User: A cysteine stands out on a mostly helical, polar patch of the DUF5615 domain-containing protein from Leptospira. What does an antibody Fv need to bind there?

Target: MLLYDANLSPNLVEHLSDIFPNSKHVFSLGIQSSDELIWEKAYEKKLIIVTKDNDFNKILEKKGFPPKIIQIKRGNCSTSSVVTLLKENCETIIAFTKNPEAGILFLV

Starting Fv: VH: EVTLKESGPALVKPTQTLTLTCTFSGFSASSRGFNVGWIRQPPGKALEWLANINYNDRKRYNPSLKNRLTISKDTSKNQVVLTMTNMDPVDTATYYCARYAGTAFDVWGQGTMVTVSS VL: DIQMTQSPSSLSASVGDRVTITCLASEDIDDFLAWYQQKPGKAPKLLIYAADELESGVPSRFSGSGSGTDYTLTISSLQPEDFATYYCQQSYSRPYTFGGGTKVEIK

The two are predicted to dock like this:
């Protein structure tokens, strides 16, 4: 369901597997070196990109969605804090995945 | 307001099966974030995690007790049920149900004291 | 299983004192650490989650710190209502495990 970018821990896959099953990390797919490869793989596998940085926003403006982007706007934070943030916003995230008019969601 | 309340027998004889019910309100068992667990505390001792159940009926058990525990939910009644078989005096404890939110148990029931004695 | 070791097991302090409670995990738990307060005859109450995040409605005199295996709960100015037992808990891996508790008594 989700594709976690390299600036997020691979441990998110396991810790969020109950809420966001079938999620991947870019490291497990071997695509961590290129935002373009991550974009293309997310499109191919119908995954939503989750990231801390804004580099995918430029790709979104140029190419449009899908894939959609979730951008975490909370500064430096632990993996535990990211898990908590995503779980707290799980209903918002699910609604976002179904919204045909929205390509990016900011979480703060 | 989010609340949870435990109910069940106060006294159980050794070898009997304990059934505890957690009745909750203020959140939905159909919500993807739904996760409720059971924790027990023997008198004067530390807390021990027993089991959790999520919205999709995924069940997680303490491995030391997994052969004795069954957790289930009834979404229409807003209830989570814990069953523990072959009760022993060492299982005497206060049993809590609690909502697991994020990475912690953020709301707890008041607890129910269960004494195992012949 | 990850063992959580709390110290001290008990302490006495005066109103206004700064109190620190330590929790050691047997392995790195990556800030998957919560602190709970429990008053006699009552259920635990969540104070801190994710090692340093203050739960809503908890007074700002409570704070959490630490990383890896070493974590600390601090009460910056102890109040009479802070008489309780405090527990840490890891949620990094199942089974979730709790520390043995620290009883705080106010003189």
């Amino acid at each position: 369901m989700l594709l976690y970018d390299a600036n997020l821990s691979p441990n998110l896959v396991e810790h969020l597997s109950d809420i966001f099953p079938n999620s991947k990390h870019v490291f497990s797919l071997g695509i961590q070196s290129s935002d373009e490869l991550i974009w293309e793989k997310a499109y191919e596998k119908k995954l939503i990109i989750v990231t801390k940085d804004n580099d995918f926003n430029k790709i979104l403006e140029k190419k449009g969605f899908p894939p959609k982007i979730i951008q975490i706007k909370r500064g430096n934070c632990s993996t535990s804090s990211v898990v908590t943030l995503l779980k707290e916003n799980c209903e918002t995230i699910i609604a976002f995945t179904k919204n045909p008019e929205a390509g990016i969601l900011f979480l703060v | 307001e989010v609340t949870l309340k435990e109910s069940g027998p106060a006294l159980v004889k050794p070898t009997q099966t304990l059934t505890l019910t957690c009745t909750f309100s203020g959140f939905s068992a159909s919500s993807r974030g739904f996760n409720v667990g059971w924790i027990r505390q023997p008198p004067g001792k530390a807390l021990e995690w027993l089991a959790n159940i999520n919205y999709n009926d995924r069940k997680r058990y303490n491995p030391s007790l997994k052969n004795r525990l069954t957790i289930s939910k009834d979404t229409s009644k807003n209830q989570v049920v814990l069953t523990m078989t072959n009760m022993d005096p060492v299982d005497t404890a206060t049993y809590y149900c609690a909502r697991y939110a994020g990475t912690a148990f953020d709301v707890w029931g008041q607890g129910t004291m269960v004494t195992v004695s012949s | 299983d990850i063992q959580m070791t709390q110290s001290p097991s008990s302490l006495s302090a005066s109103v206004g004192d700064r109190v620190t409670i330590t929790c050691l995990a047997s392995e790195d738990i990556d800030d998957f650490l919560a602190w709970y307060q429990q008053k006699p005859g009552k259920a635990p109450k969540l104070l801190i989650y994710a090692a340093d995040e203050l739960e809503s409605g908890v007074p700002s005199r409570f704070s959490g710190s630490g990383s890896g295996t070493d974590y600390t709960l601090t009460i910056s100015s102890l109040q009479p209502e802070d008489f309780a037992t405090y527990y840490c808990q890891q949620s990094y891996s199942r089974p979730y495990t709790f520390g043995g508790g620290t009883k705080v008594e106010i003189k």

Reply: Every structure and binding outcome here is predicted, and none is measured. H: marks the antibody's heavy chain and L: its light chain, while target residues have no prefix. Numbering runs sequentially along each chain.

User: How should H:R58N/H:T103G/L:A50L rank against the starting design?

Reply: The start has no reliable pose, so the contacts of these CDR-H2, H3 and L2 residues are unknown. The mutant is predicted to rank below it. It cannot be placed reliably either, which leaves the drop unexplained.

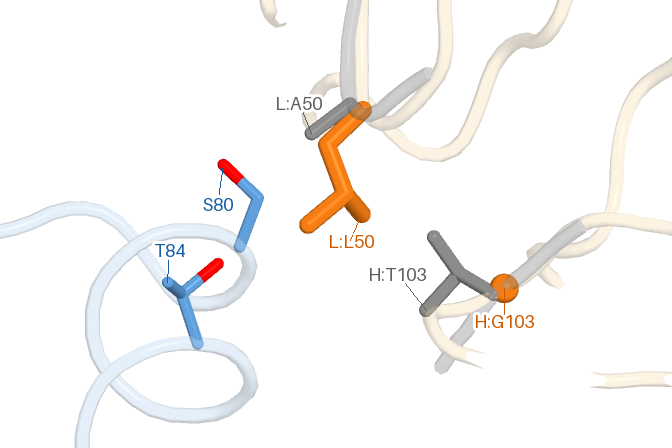
H:T103G and L:A50L near target S80 and T84, with the old binder laid onto the new pose, old side chains gray, new ones orange and target residues blue. Only one of the repeated predictions is pictured each time, with dashes for its possible hydrogen bonds; some don't hold up in repeat predictions, and the text doesn't count them.

User: Where does H:G33D/H:G102Q/L:Y92D, in CDR-H1, H3 and L3, land relative to the start?

Reply: Below it, by prediction. Two flexible glycines gain polar side chains and an aromatic ring becomes an acid, but neither design has a dependable pose to show why that hurts.

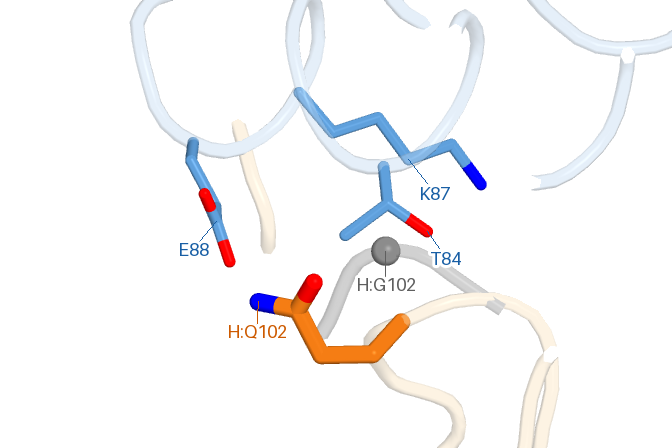
H:G102Q near target T84, K87 and E88.

User: Does H:R32N/H:Y55L/H:T103R, with a change in each heavy-chain CDR, improve binding?

Reply: No, predicted binding is worse. Again there are no trustworthy contacts to interpret, and the start remains the current lead.

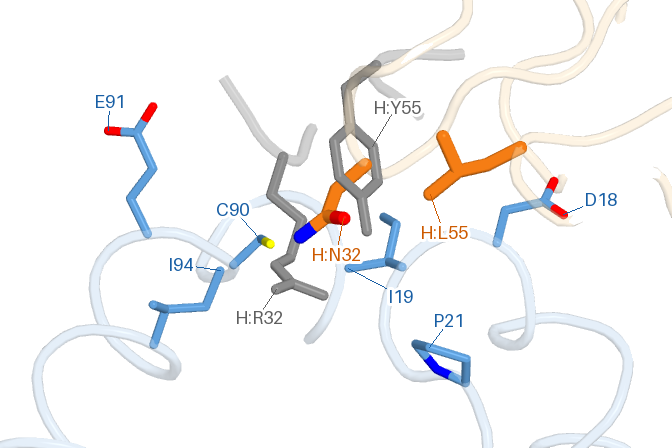
H:R32N and H:Y55L near target D18, I19, C90 and I94.

User: Does H:Y55W alone, in CDR-H2, make the binder less effective?

Reply: The tyrosine's contacts are unknown, but tryptophan is predicted to be more effective, and this mutant becomes the current lead. The antibody now takes a definite pose, with H:W55 hydrogen bonding to the backbone of D18. The indole NH may reach a carbonyl that tyrosine fits poorly and leucine's side chain cannot bond to.

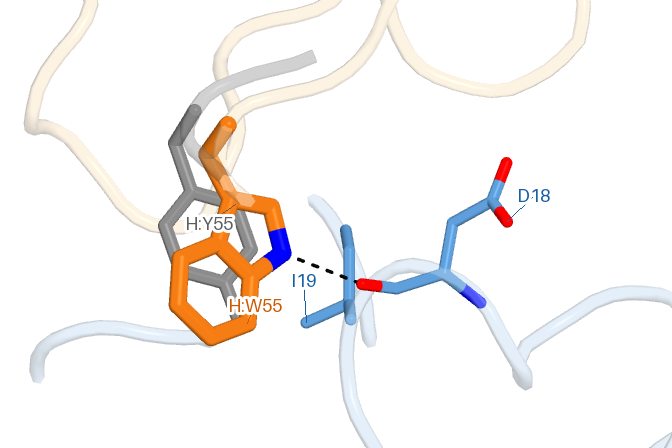
H:Y55W beside target D18 and I19.

User: H:R60Y/L:D30H/L:F32Q replaces an arginine salt-bridged to E14 and D18, an aspartate hydrogen bonded to T79, and a ring resting against H15, T79, S80 and V83. How does it fare?

Reply: It fares far worse in the prediction, and the pose becomes uncertain. Losing charge pairing and aromatic packing together could explain that, though the individual costs cannot be separated.

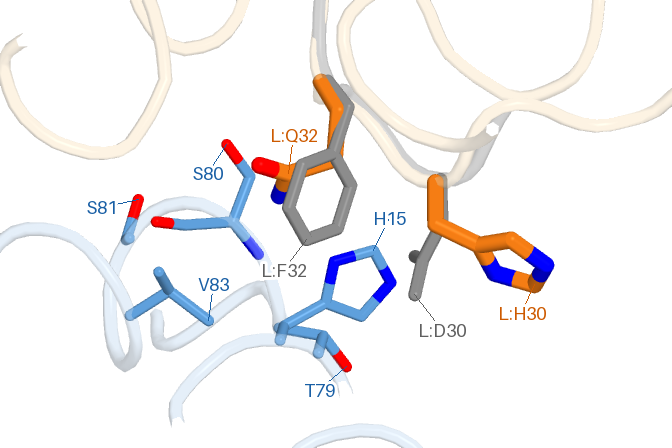
L:F32Q and L:D30H overlaid on the earlier pose, near target H15, T79, S80 and V83.

User: L:F32D/L:R94K changes that same ring and a CDR-L3 arginine paired with E14. How should it rank?

Reply: Far below the current lead, as modelled, with no settled pose. Lysine keeps the positive charge, whereas aspartate puts a charge where a ring lies against V83, so L:F32D is the likelier cause.

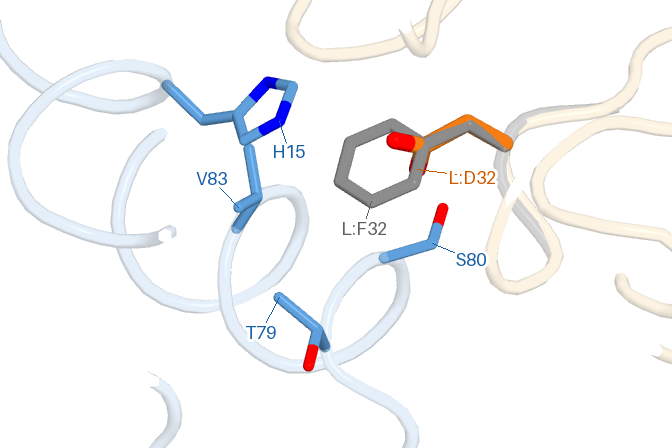
L:F32D overlaid on the earlier pose, among target H15, T79, S80 and V83.

User: Where does H:R32V/L:D31G/L:R94T land?

Reply: H:R32 bonds to the I19 backbone and touches I19 and I94. L:D31 lies against S78 and bonds through its backbone to S80, while L:R94 pairs with E14. The mutant is predicted to land above the current lead and replaces it.

Valine keeps the I19 packing, glycine keeps the S80 bond, and threonine makes no lasting contact. D18 gains hydrogen bonds from H:N35 and H:N54 and packing from H:W55, although its salt bridge to H:R60 goes, as does the H:G102 backbone bond to K87. A better fit around D18 may outweigh the losses, but no single change can take the credit.

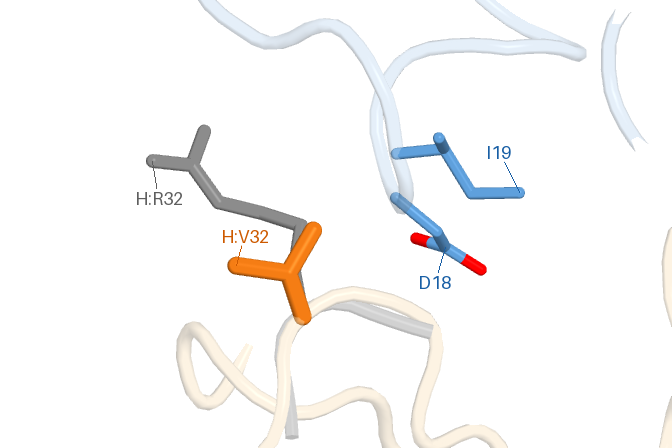
H:R32V near target D18 and I19, with the old binder laid onto the new pose.

User: H:G33 shares a backbone-to-backbone hydrogen bond with D18, and L:A50 sits against S80. Does H:G33N/L:A50E improve binding?

Reply: No, predicted binding is far worse, with no reliable placement. Both changes put larger polar groups where small residues lie close to the target, so crowding or a poorly solvated charge is plausible.

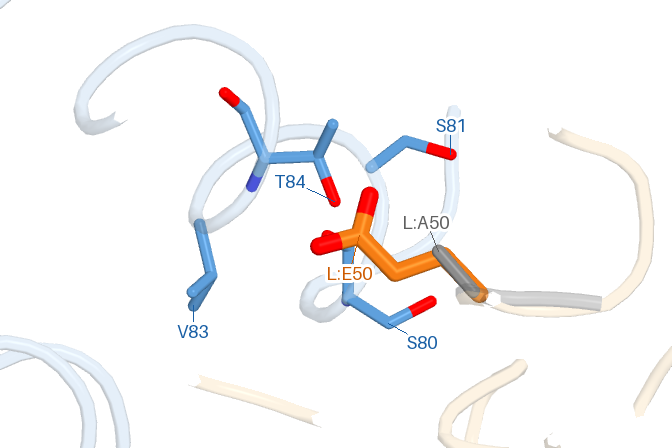
L:A50E overlaid on the earlier pose, near target S80, S81, V83 and T84.

User: H:N35K/L:F32N alters a CDR-H1 asparagine bonded to D18 and the ring beside H15 and V83. Is the binder less effective?

Reply: Yes, it is expected to be far less effective, and its pose is unresolved. Asparagine cannot supply phenylalanine's broad nonpolar face, though the longer lysine may also fit badly.

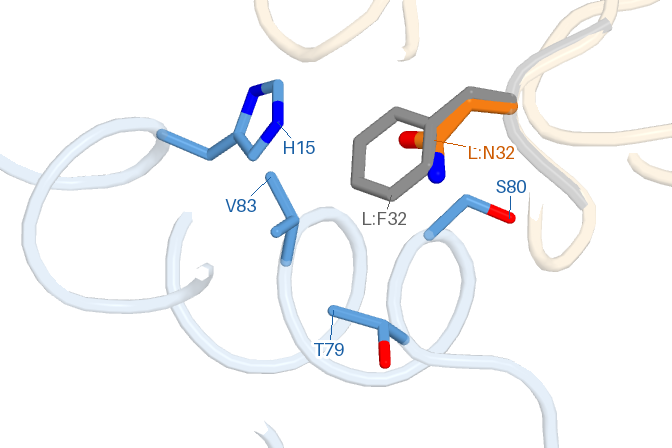
L:F32N overlaid on the earlier pose, among target H15, T79, S80 and V83.

User: How does L:D30S/L:Y92S fare?

Reply: L:D30 nestles against T79, bonds to its side chain and backbone, and shares a backbone bond with S80. L:Y92 bonds to N11 and, through its backbone, to H15. The mutant is predicted to fare far worse, with no dependable pose. Serine can form hydrogen bonds too, but probably lacks the reach to replace these side chains.

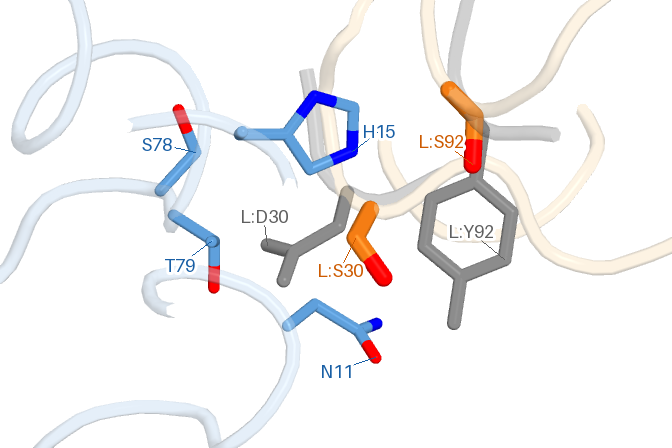
L:D30S and L:Y92S near target N11, H15, S78 and T79.

User: H:R58E/H:G102D/L:F32I replaces an arginine paired with E14, a glycine grazing H15, V83 and K87, and the CDR-L1 ring again. How should it rank?

Reply: The prediction puts it far below the current lead and cannot place it with confidence. Glutamate may repel E14, and isoleucine, though hydrophobic, lacks a ring's flat shape. Any of the three changes could contribute.

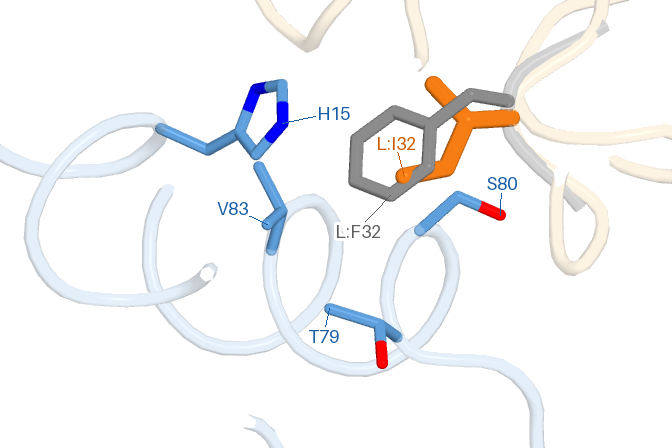
L:F32I overlaid on the earlier pose, among target H15, T79, S80 and V83.

User: H:N54 bonds to D18, while H:A101 only brushes K87 and H:G102 makes the same faint contacts. Where does H:N54K/H:A101G/H:G102L land?

Reply: Above the current lead in predicted binding, so all three changes carry forward. H:K54 bonds to S17 and lies against D18. The backbones of H:G101 and H:L102 bond to K87, and the leucine rests along K87 and E88. The hydrogen bonds from H:N35 to D18 and L:Y49 to E88 disappear.

Long charged side chains have nonpolar stems, which may suit leucine better than the glutamine or aspartate tried here. Its share of the gain is not isolated, however.

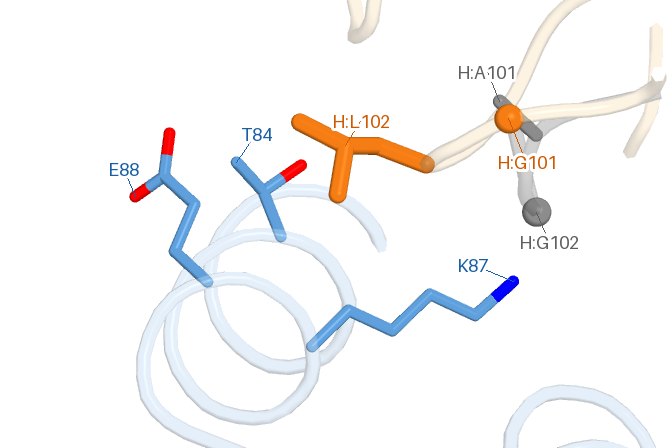
H:G102L and H:A101G near target T84, K87 and E88.

User: L:G31 bonds to S80 through its backbone. Does L:G31T improve binding?

Reply: No, computed binding is far worse. Threonine keeps that bond, adds hydrogen bonds to S78 and S80 and touches S78, while H:L102 and L:Y49 gain contact with T84. But L:D30 loses its bonds to the T79 and S80 backbones, and H:K54 loses S17. The branched side chain probably shifts the loop, costing its neighbor more than the new contacts repay.

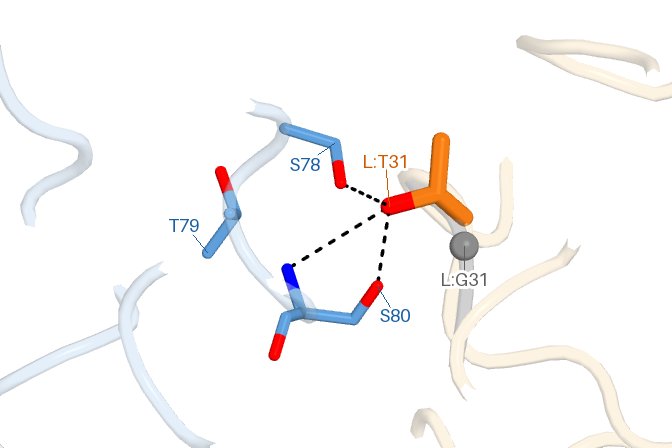
L:G31T beside target S78, T79 and S80.

User: H:W55R/H:L102H/L:D30T changes the tryptophan on D18, the leucine on K87 and E88, and the aspartate holding T79 and S80. Does it make the binder less effective?

Reply: Yes, far less effective by prediction, and no clear pose emerges. Disturbing three separate parts of the interface probably removes too much support at once.

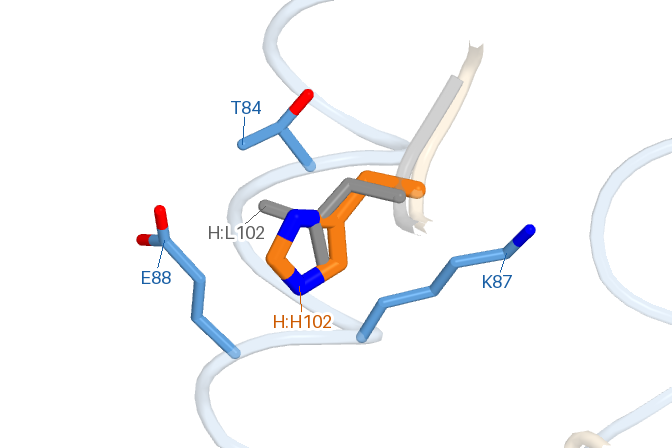
H:L102H near target T84, K87 and E88.

User: H:R58 forms a salt bridge with E14. How does H:R58S fare?

Reply: About equally in the prediction, so the current lead keeps its arginine. Serine makes no persistent contact, suggesting that this bridge is dispensable, perhaps because H:R60 also pairs with E14. Merely losing it is therefore unlikely to explain the drop in the mutant containing H:R58E.

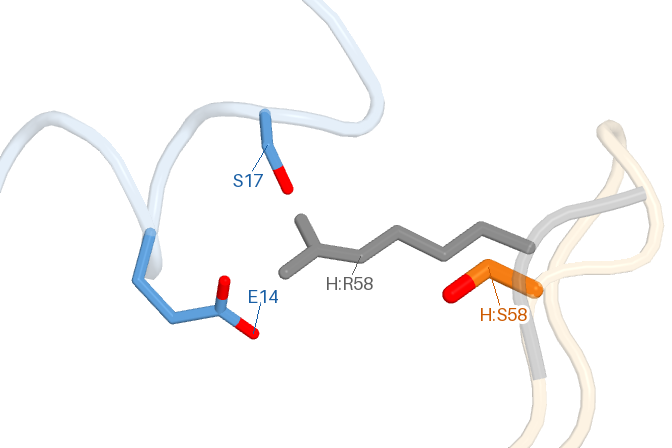
H:R58S near target E14 and S17.

User: H:G33 has its backbone bond with D18, and H:Y100 only skims K87. How should H:G33L/H:Y100F rank?

Reply: Above the current lead, as predicted, and both changes are kept. H:L33 settles against I19, K87 and C90 in place of the backbone bond, while H:F100 still hardly reaches K87. H:K54 trades its S17 bond for a salt bridge with D18, and H:N56 now touches and bonds to D18. H:V32 loosens from I19, and H:G101 loses its K87 bond.

Leucine plausibly covers a nonpolar patch less suited to the aspartate or asparagine tried earlier, although removing the tyrosine hydroxyl may also matter.

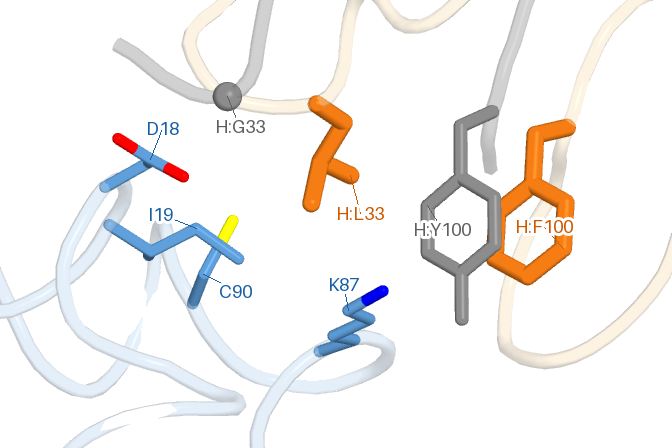
H:G33L and H:Y100F near target D18, I19, K87 and C90.

User: H:V32 now only grazes I19 and C90. Where does the reversion H:V32R land?

Reply: On par in predicted binding, so valine stays. Arginine bonds to the I19 backbone and reaches I94, but the cost of ordering a long, flexible side chain may cancel that benefit.

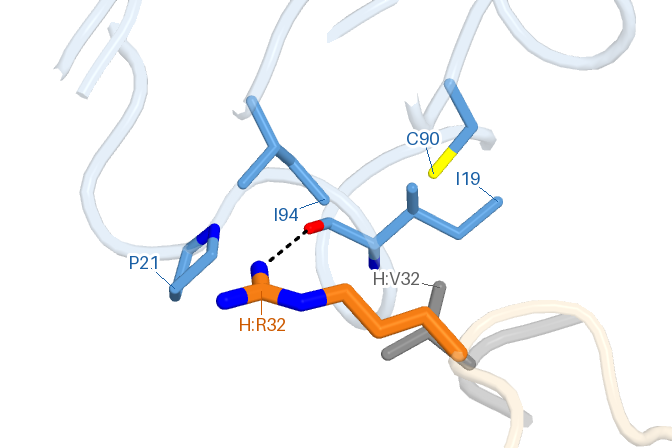
H:V32R near target I19, P21, C90 and I94.

User: H:S30T/H:V32R pairs that reversion with a change at a serine that has no stable contact. Does it improve binding?

Reply: No, it is predicted to be roughly neutral, and the current lead stands. Threonine finds no steady partner, while arginine bonds to the I19 backbone and lies against I19 and I94. This edge of the interface appears tolerant of both changes.

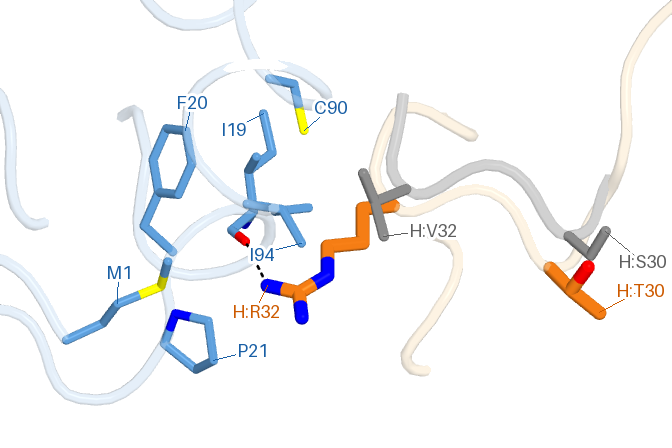
H:V32R and H:S30T near target I19, F20, P21, C90 and I94.

User: Which design is best overall?

Reply: The one carrying H:R32V/H:G33L/H:N54K/H:Y55W/H:Y100F/H:A101G/H:G102L and L:D31G/L:R94T. Its predicted binding is far better than the start's, and its interface is modelled with confidence.

Its sequence: VH: EVTLKESGPALVKPTQTLTLTCTFSGFSASSVLFNVGWIRQPPGKALEWLANIKWNDRKRYNPSLKNRLTISKDTSKNQVVLTMTNMDPVDTATYYCARFGLTAFDVWGQGTMVTVSS VL: DIQMTQSPSSLSASVGDRVTITCLASEDIDGFLAWYQQKPGKAPKLLIYAADELESGVPSRFSGSGSGTDYTLTISSLQPEDFATYYCQQSYSTPYTFGGGTKVEIK

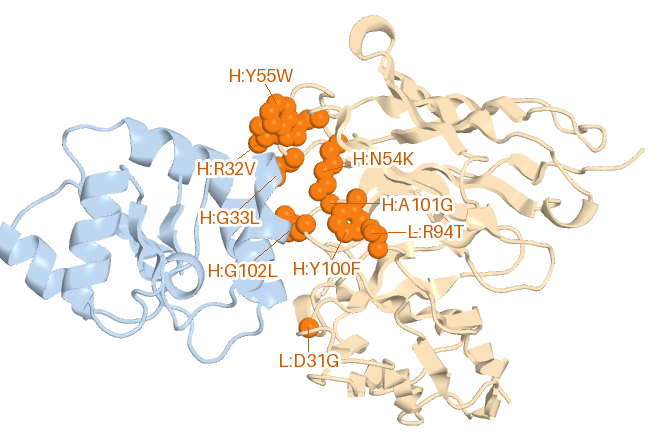
The whole final complex, with the target pale blue, the binder pale orange and side chains that differ from the start as orange spheres.

User: What does this target want from a binder?

Reply: The predictions favor hydrogen bond donors and positive charge around the acidic D18 and E14. Tryptophan at H:55 has the clearest support, since it helps as a lone change. H:K54, H:N56 and H:R58 join it at D18, and H:R58 and H:R60 pair with E14. The predictions also favor leucine at H:33, against I19, K87 and C90, and at H:102, along T84, K87 and E88, though each arrives with other changes.

On the light chain, they favor aspartate at L:30 for T79 and S80, glycine at L:31, and phenylalanine at L:32 against H15 and V83. A small L:A50 beside S80, L:Y92 bonding to N11 and H15, and L:E53 pairing with R74 round out that side, although the last is never varied.

They argue against threonine at L:31 and, less directly, against replacing L:D30 or L:F32, since every mutant doing so falls far behind. Extra contacts alone are a poor guide: arginine at H:32 adds them with no predicted gain, and threonine at L:31 adds them with a large predicted loss.